# Tuning an antibody Fv against a Turicibacter DUF739 protein

The starting design is an antibody Fv modelled against a DUF739 family protein from an unclassified Turicibacter. All structures are computed, and every shift in binding is a prediction that no experiment has checked.

Target sequence: MNKNKLKGKIVECGFTYKKMANFLGVSETTFTAKINGKTKFSIDEAKELSSRLCLNEDEILKIFFDKKLAKTQ

Starting design: VH: QVQLQQSGAELVKPGASVKLSCKASGYTFTDYDMQWVKQRPGQGLEWIGEIDPEEGVINYNQKFKGKATLTVDTSSSTAYMQLSSLTSEDSAVYYCANDRVAADYWGQGTTLTVSS VL: DVVMTQTPLSLPVSLGDQASISCRSSQSDLPFDPALLIHWYLQKPGQSPKLLIYKGSKRASGVPDRFSGSGSGTDFTLKISRVEAEDLGVYFCSQEHGSLYTFGGGTKLEIK

Residues are numbered sequentially along each chain. The heavy chain faces a helix carrying target Lys18, Lys19 and Asn22. Heavy Asp52 forms a salt bridge with Lys18, while heavy Asp33, Glu50 and Asp99 pair with Lys19. The light chain covers a second helical patch, running from target Lys47 to Arg52. There, light Phe32 rests against target Lys47 and Ile60, light Lys55 pairs with target Glu48, and light Glu96 pairs with target Arg52.

Each candidate is compared with the parent sequence, the best design up to that point.

## Light E96A

With E96A in CDR-L3, predicted binding is greatly improved. Glu96 gives up its salt bridge to target Arg52, which the small alanine only grazes. However, the backbone of light Gly98 gains a hydrogen bond to Arg52, and light Lys55 settles against target Phe23 and Glu48. A few heavy-chain packing contacts are lost.

A salt bridge has to repay the cost of stripping water from its charges. This one may not have done so, or it may have obstructed a better fit. E96A enters the parent sequence.

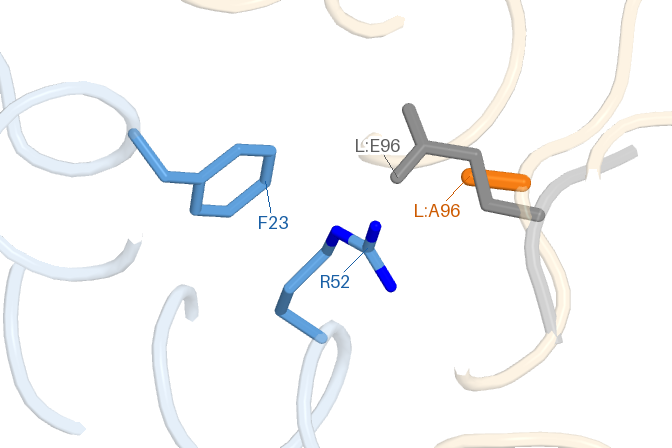
Light E96A near target Phe23 and Arg52, with the old side chain gray, the new one orange and target residues blue. These views use one predicted model apiece and draw its polar contacts as dashes; the text follows the consensus of the predictions, so the two can differ.

## Light K55R

The CDR-L2 change K55R is predicted to bind far worse. In the parent sequence, Lys55 bridges to target Glu48, lies against Phe23 and hydrogen-bonds to the Phe23 backbone. Arginine preserves the charge, yet no reliable complex emerges. Its broad, flat tip may not fit where lysine's compact amino group does.

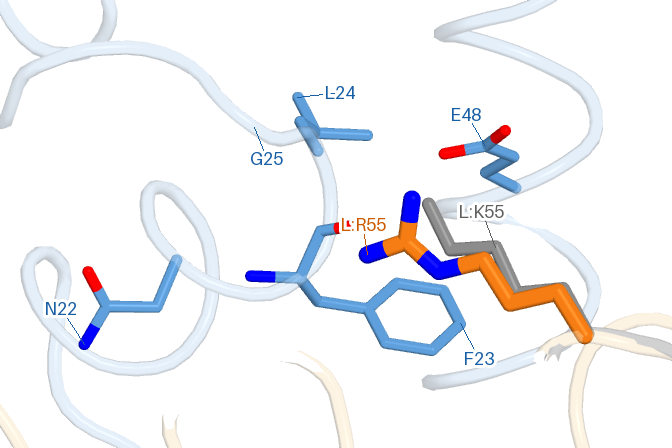
Light K55R laid onto the earlier pose, with target Asn22, Phe23, Leu24, Gly25 and Glu48.

## Light Y101F

Y101F in CDR-L3 has a strongly negative predicted effect. Tyr101 hydrogen-bonds to target Arg52, and phenylalanine keeps the ring but lacks the hydroxyl. The Fv can no longer be placed with confidence, which suggests that the polar group matters beside this arginine.

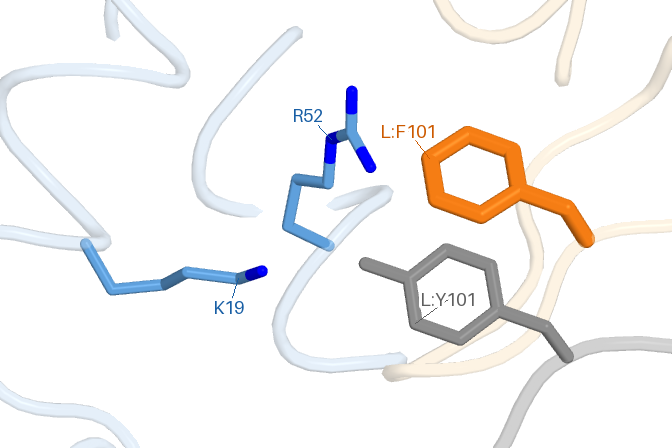
Light Y101F with target Lys19 and Arg52.

## Light D33P

Predicted binding is much weaker with D33P in CDR-L1. Asp33 makes a backbone hydrogen bond to target Ser51, whereas the proline variant has no dependable binding mode. Proline lacks an amide hydrogen and restricts backbone angles, and either property could disturb this contact.

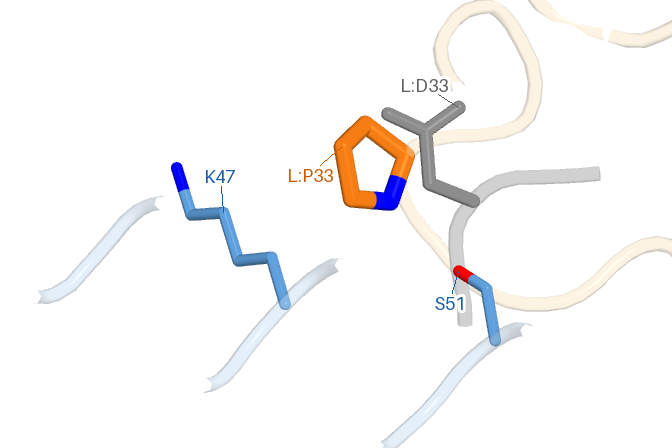
Light D33P with target Lys47 and Ser51.

## Heavy D31Y/N59S

The D31Y/N59S candidate is expected to be a far weaker binder. Asp31 in CDR-H1 hydrogen-bonds through its backbone to target Asn22, while Asn59 in CDR-H2 only brushes target Gly14. The new arrangement is uncertain. Trading an acid for a bulky ring near the target's lysines could be costly, but neither change is tested alone.

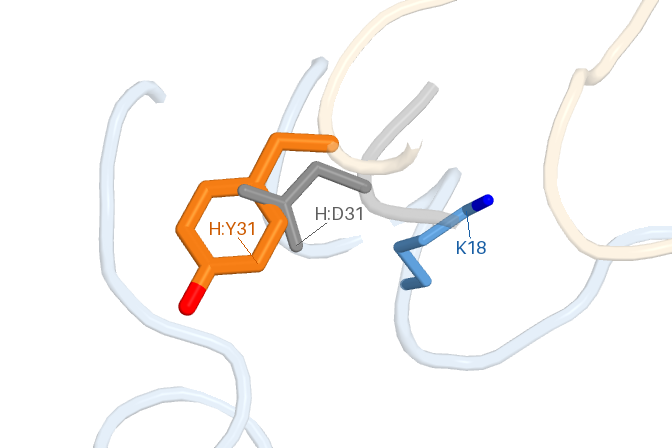
Heavy D31Y with target Lys18.

## Heavy Y32K

Y32K in CDR-H1 sharply reduces predicted binding. The tyrosine lies against target Asn22, and with lysine the model finds no convincing placement. Losing the ring's flat surface may be responsible, as may adding positive charge opposite a helix that already carries Lys18 and Lys19.

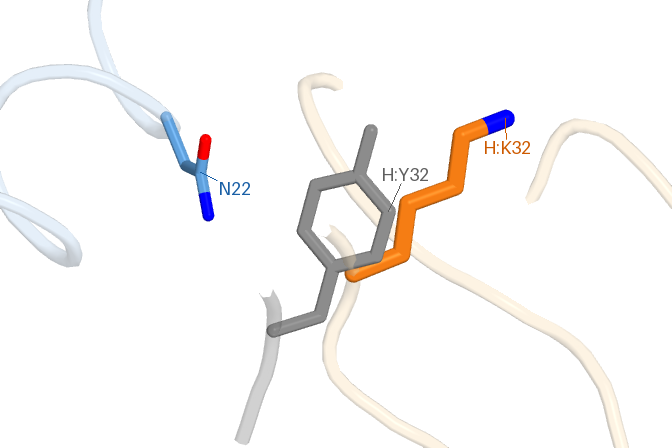
Heavy Y32K with target Asn22.

## Heavy E55I

With E55I in CDR-H2, predicted binding is essentially unchanged. Glu55 rests on target Thr16, which isoleucine hardly reaches. Meanwhile, heavy Glu54 loses an unfavorable approach to target Glu28, and light Phe32 gains contact with target Ser50. These shifts may offset one another, and the parent sequence keeps Glu55.

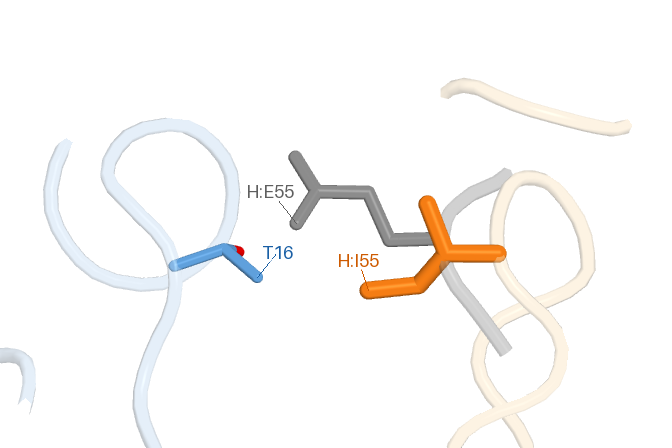
Heavy E55I with target Thr16.

## Light L37N/S99Y

Together, L37N and S99Y improve predicted binding. Leu37 in CDR-L1 lies against target Phe23, Ser51 and Arg52. Asparagine exchanges that packing for a hydrogen bond to the Ser51 backbone, a natural use of its amide group.

In CDR-L3, Ser99 skims target Cys13 and Phe15, and the larger tyrosine extends this light contact to Arg52. Heavy Asn59 also regains a hydrogen bond to the target Gly14 backbone, although heavy Glu55 moves nearer the like-charged target Glu28. This comparison cannot divide the credit, and both changes join the parent sequence.

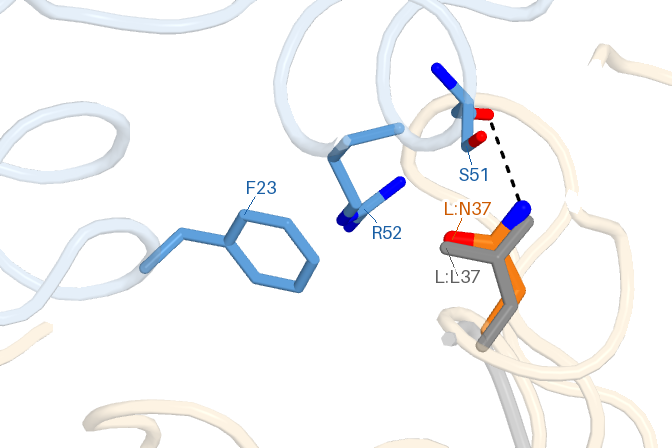
Light L37N with target Phe23, Ser51 and Arg52.

## Light N37D/G98M

For N37D/G98M, predicted binding falls steeply. Asn37 hydrogen-bonds to the target Ser51 backbone, and Gly98 uses its own backbone to bind target Arg52. No trustworthy complex is obtained after the changes. Aspartate cannot donate a side-chain hydrogen bond as asparagine can, and methionine adds bulk where glycine has none. Either could explain the loss.

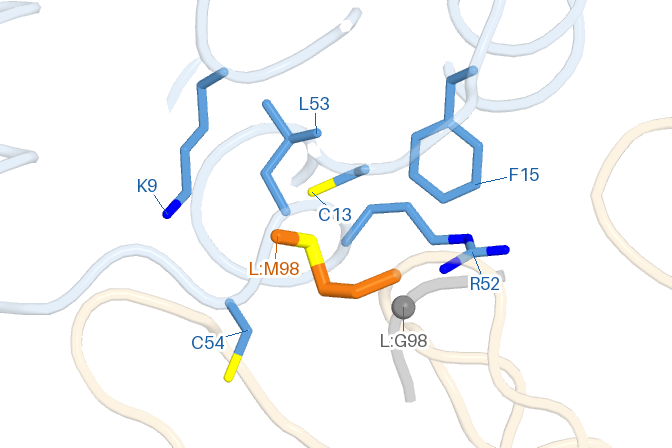
Light G98M laid onto the earlier pose, with target Lys9, Cys13, Phe15, Arg52, Leu53 and Cys54.

## Light D33E/Y99K

The D33E/Y99K candidate is predicted to bind worse. Glu33 retains the backbone bond to target Ser51 and adds a salt bridge to target Lys47, while light Phe32 and Leu36 gain contacts nearby. Lys99 skims target Cys13, Gly14 and Phe15 but loses tyrosine's touch on Arg52.

The added contacts do not account for the decline. Replacing a ring with a positive charge near Arg52 may outweigh them, though the two changes are not separated.

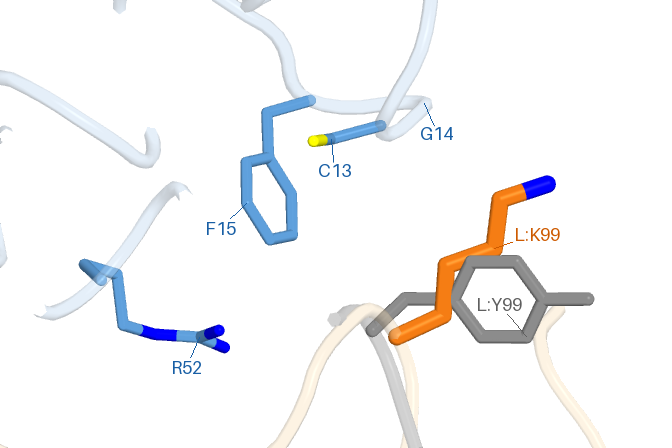
Light Y99K with target Cys13, Gly14, Phe15 and Arg52.

## Light Y99S

Restoring serine with Y99S reduces predicted binding. Ser99 still grazes target Cys13 and Phe15 but falls short of Arg52, which regains a hydrogen bond from light Tyr101. Because Asn37 remains, this candidate isolates a benefit from Tyr99. Its contacts are too faint to explain that fully, although the ring may help cover the target surface. Tyr99 stays.

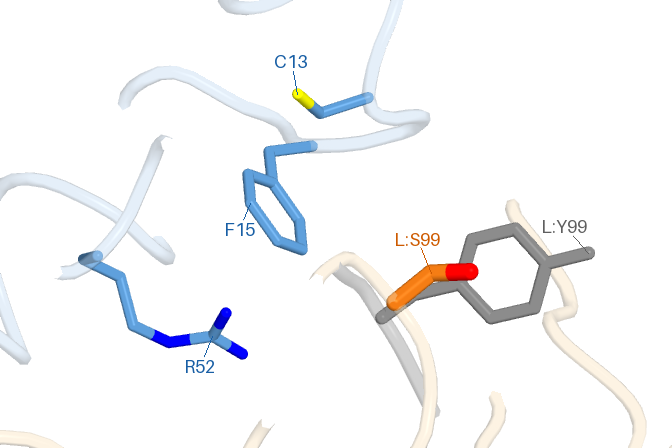
Light Y99S with target Cys13, Phe15 and Arg52.

## Heavy D99Y

The predicted effect of D99Y in CDR-H3 is severely negative. Asp99 forms a salt bridge with target Lys19, which a neutral tyrosine cannot reproduce. The variant's position on the target is unresolved, consistent with a site that needs negative charge or cannot hold a ring.

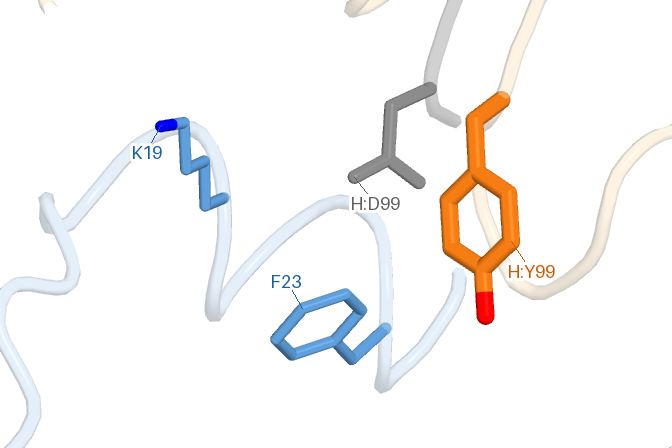
Heavy D99Y with target Lys19 and Phe23.

## Heavy T30S

T30S in CDR-H1 leaves predicted binding about the same. Both residues make a backbone hydrogen bond to target Lys18, so threonine's extra methyl group appears to matter little. The parent sequence retains Thr30.

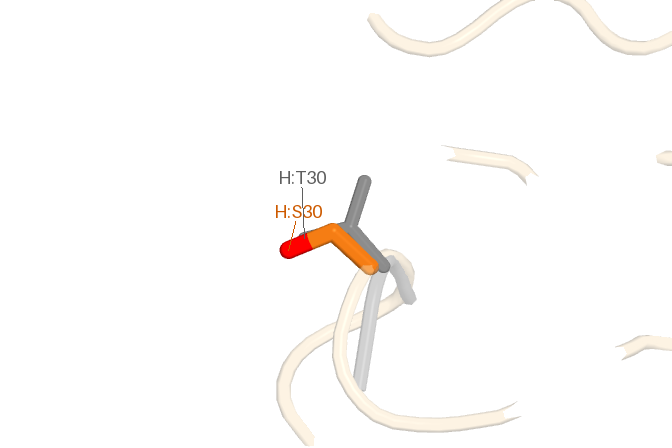
Heavy T30S, with no target residue close enough to be drawn.

## Light K55I

The K55I candidate is expected to be a much weaker binder, and its modelled placement is unreliable. Isoleucine might pack against target Phe23, but it cannot supply lysine's bond to that backbone or its salt bridge to target Glu48. Together with K55R, this suggests that the site needs both lysine's charge and its slender shape.

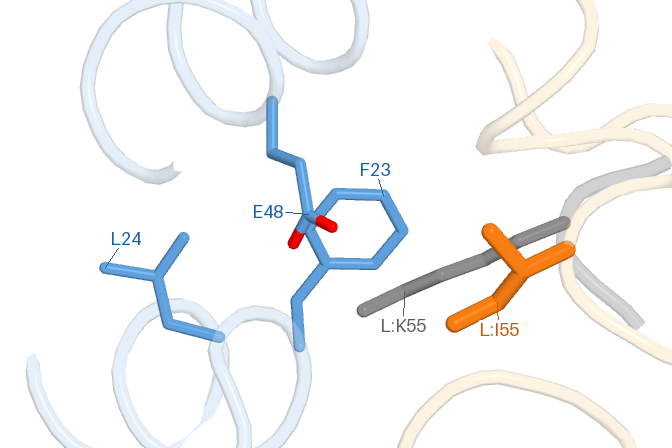
Light K55I laid onto the earlier pose, with target Phe23, Leu24 and Glu48.

## Heavy D99E

Predicted binding is stronger with D99E. Glutamate preserves aspartate's salt bridge to target Lys19, and no contact is gained or lost to explain the improvement. Its extra methylene may let the charges meet with better geometry. Given the D99Y result, the acid appears important and its reach adjustable. This change is carried forward.

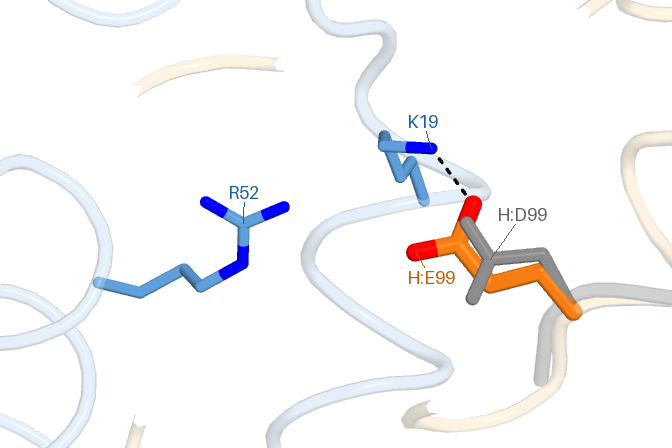
Heavy D99E with target Lys19 and Arg52.

## What this target asks of a binder

The best design combines light E96A/L37N/S99Y with heavy D99E. Its interface is modelled with confidence, and it is predicted to bind far better than the starting design.

Final design: VH: QVQLQQSGAELVKPGASVKLSCKASGYTFTDYDMQWVKQRPGQGLEWIGEIDPEEGVINYNQKFKGKATLTVDTSSSTAYMQLSSLTSEDSAVYYCANERVAADYWGQGTTLTVSS VL: DVVMTQTPLSLPVSLGDQASISCRSSQSDLPFDPALNIHWYLQKPGQSPKLLIYKGSKRASGVPDRFSGSGSGTDFTLKISRVEAEDLGVYFCSQAHGYLYTFGGGTKLEIK

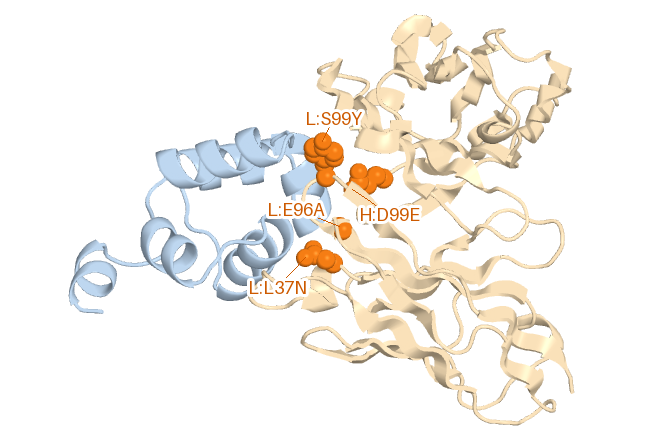
The final complex, with the target pale blue, the binder pale orange and side chains that differ from the start as orange spheres.

The predictions favor an acidic heavy-chain surface opposite the target's lysines. Heavy Asp52 and Glu54 meet Lys18, and heavy Asp33, Glu50 and Glu99 surround Lys19, with glutamate preferred at position 99. Heavy Tyr32 supplies a ring against target Asn22. Heavy positions 30 and 55 tolerate the replacements tried.

On the light chain, the predictions favor lysine at position 55, between target Phe23 and Glu48. Target Ser51 takes hydrogen bonds from light Asn37 and the light Asp33 backbone. Around target Arg52, the preferred residues are uncharged: a small alanine at light 96, glycine at 98 offering its backbone, and tyrosines at 99 and 101, although the Tyr101 hydrogen bond is not present in every model.

The models argue against proline at light 33, arginine or isoleucine at light 55, phenylalanine at light 101, lysine at heavy 32 and tyrosine at heavy 99. Heavy D31Y/N59S, light N37D/G98M and light D33E/Y99K are disfavored as pairs. Above all, they favor charges that fit their sites, since neither keeping a charge nor adding a salt bridge ensures stronger predicted binding.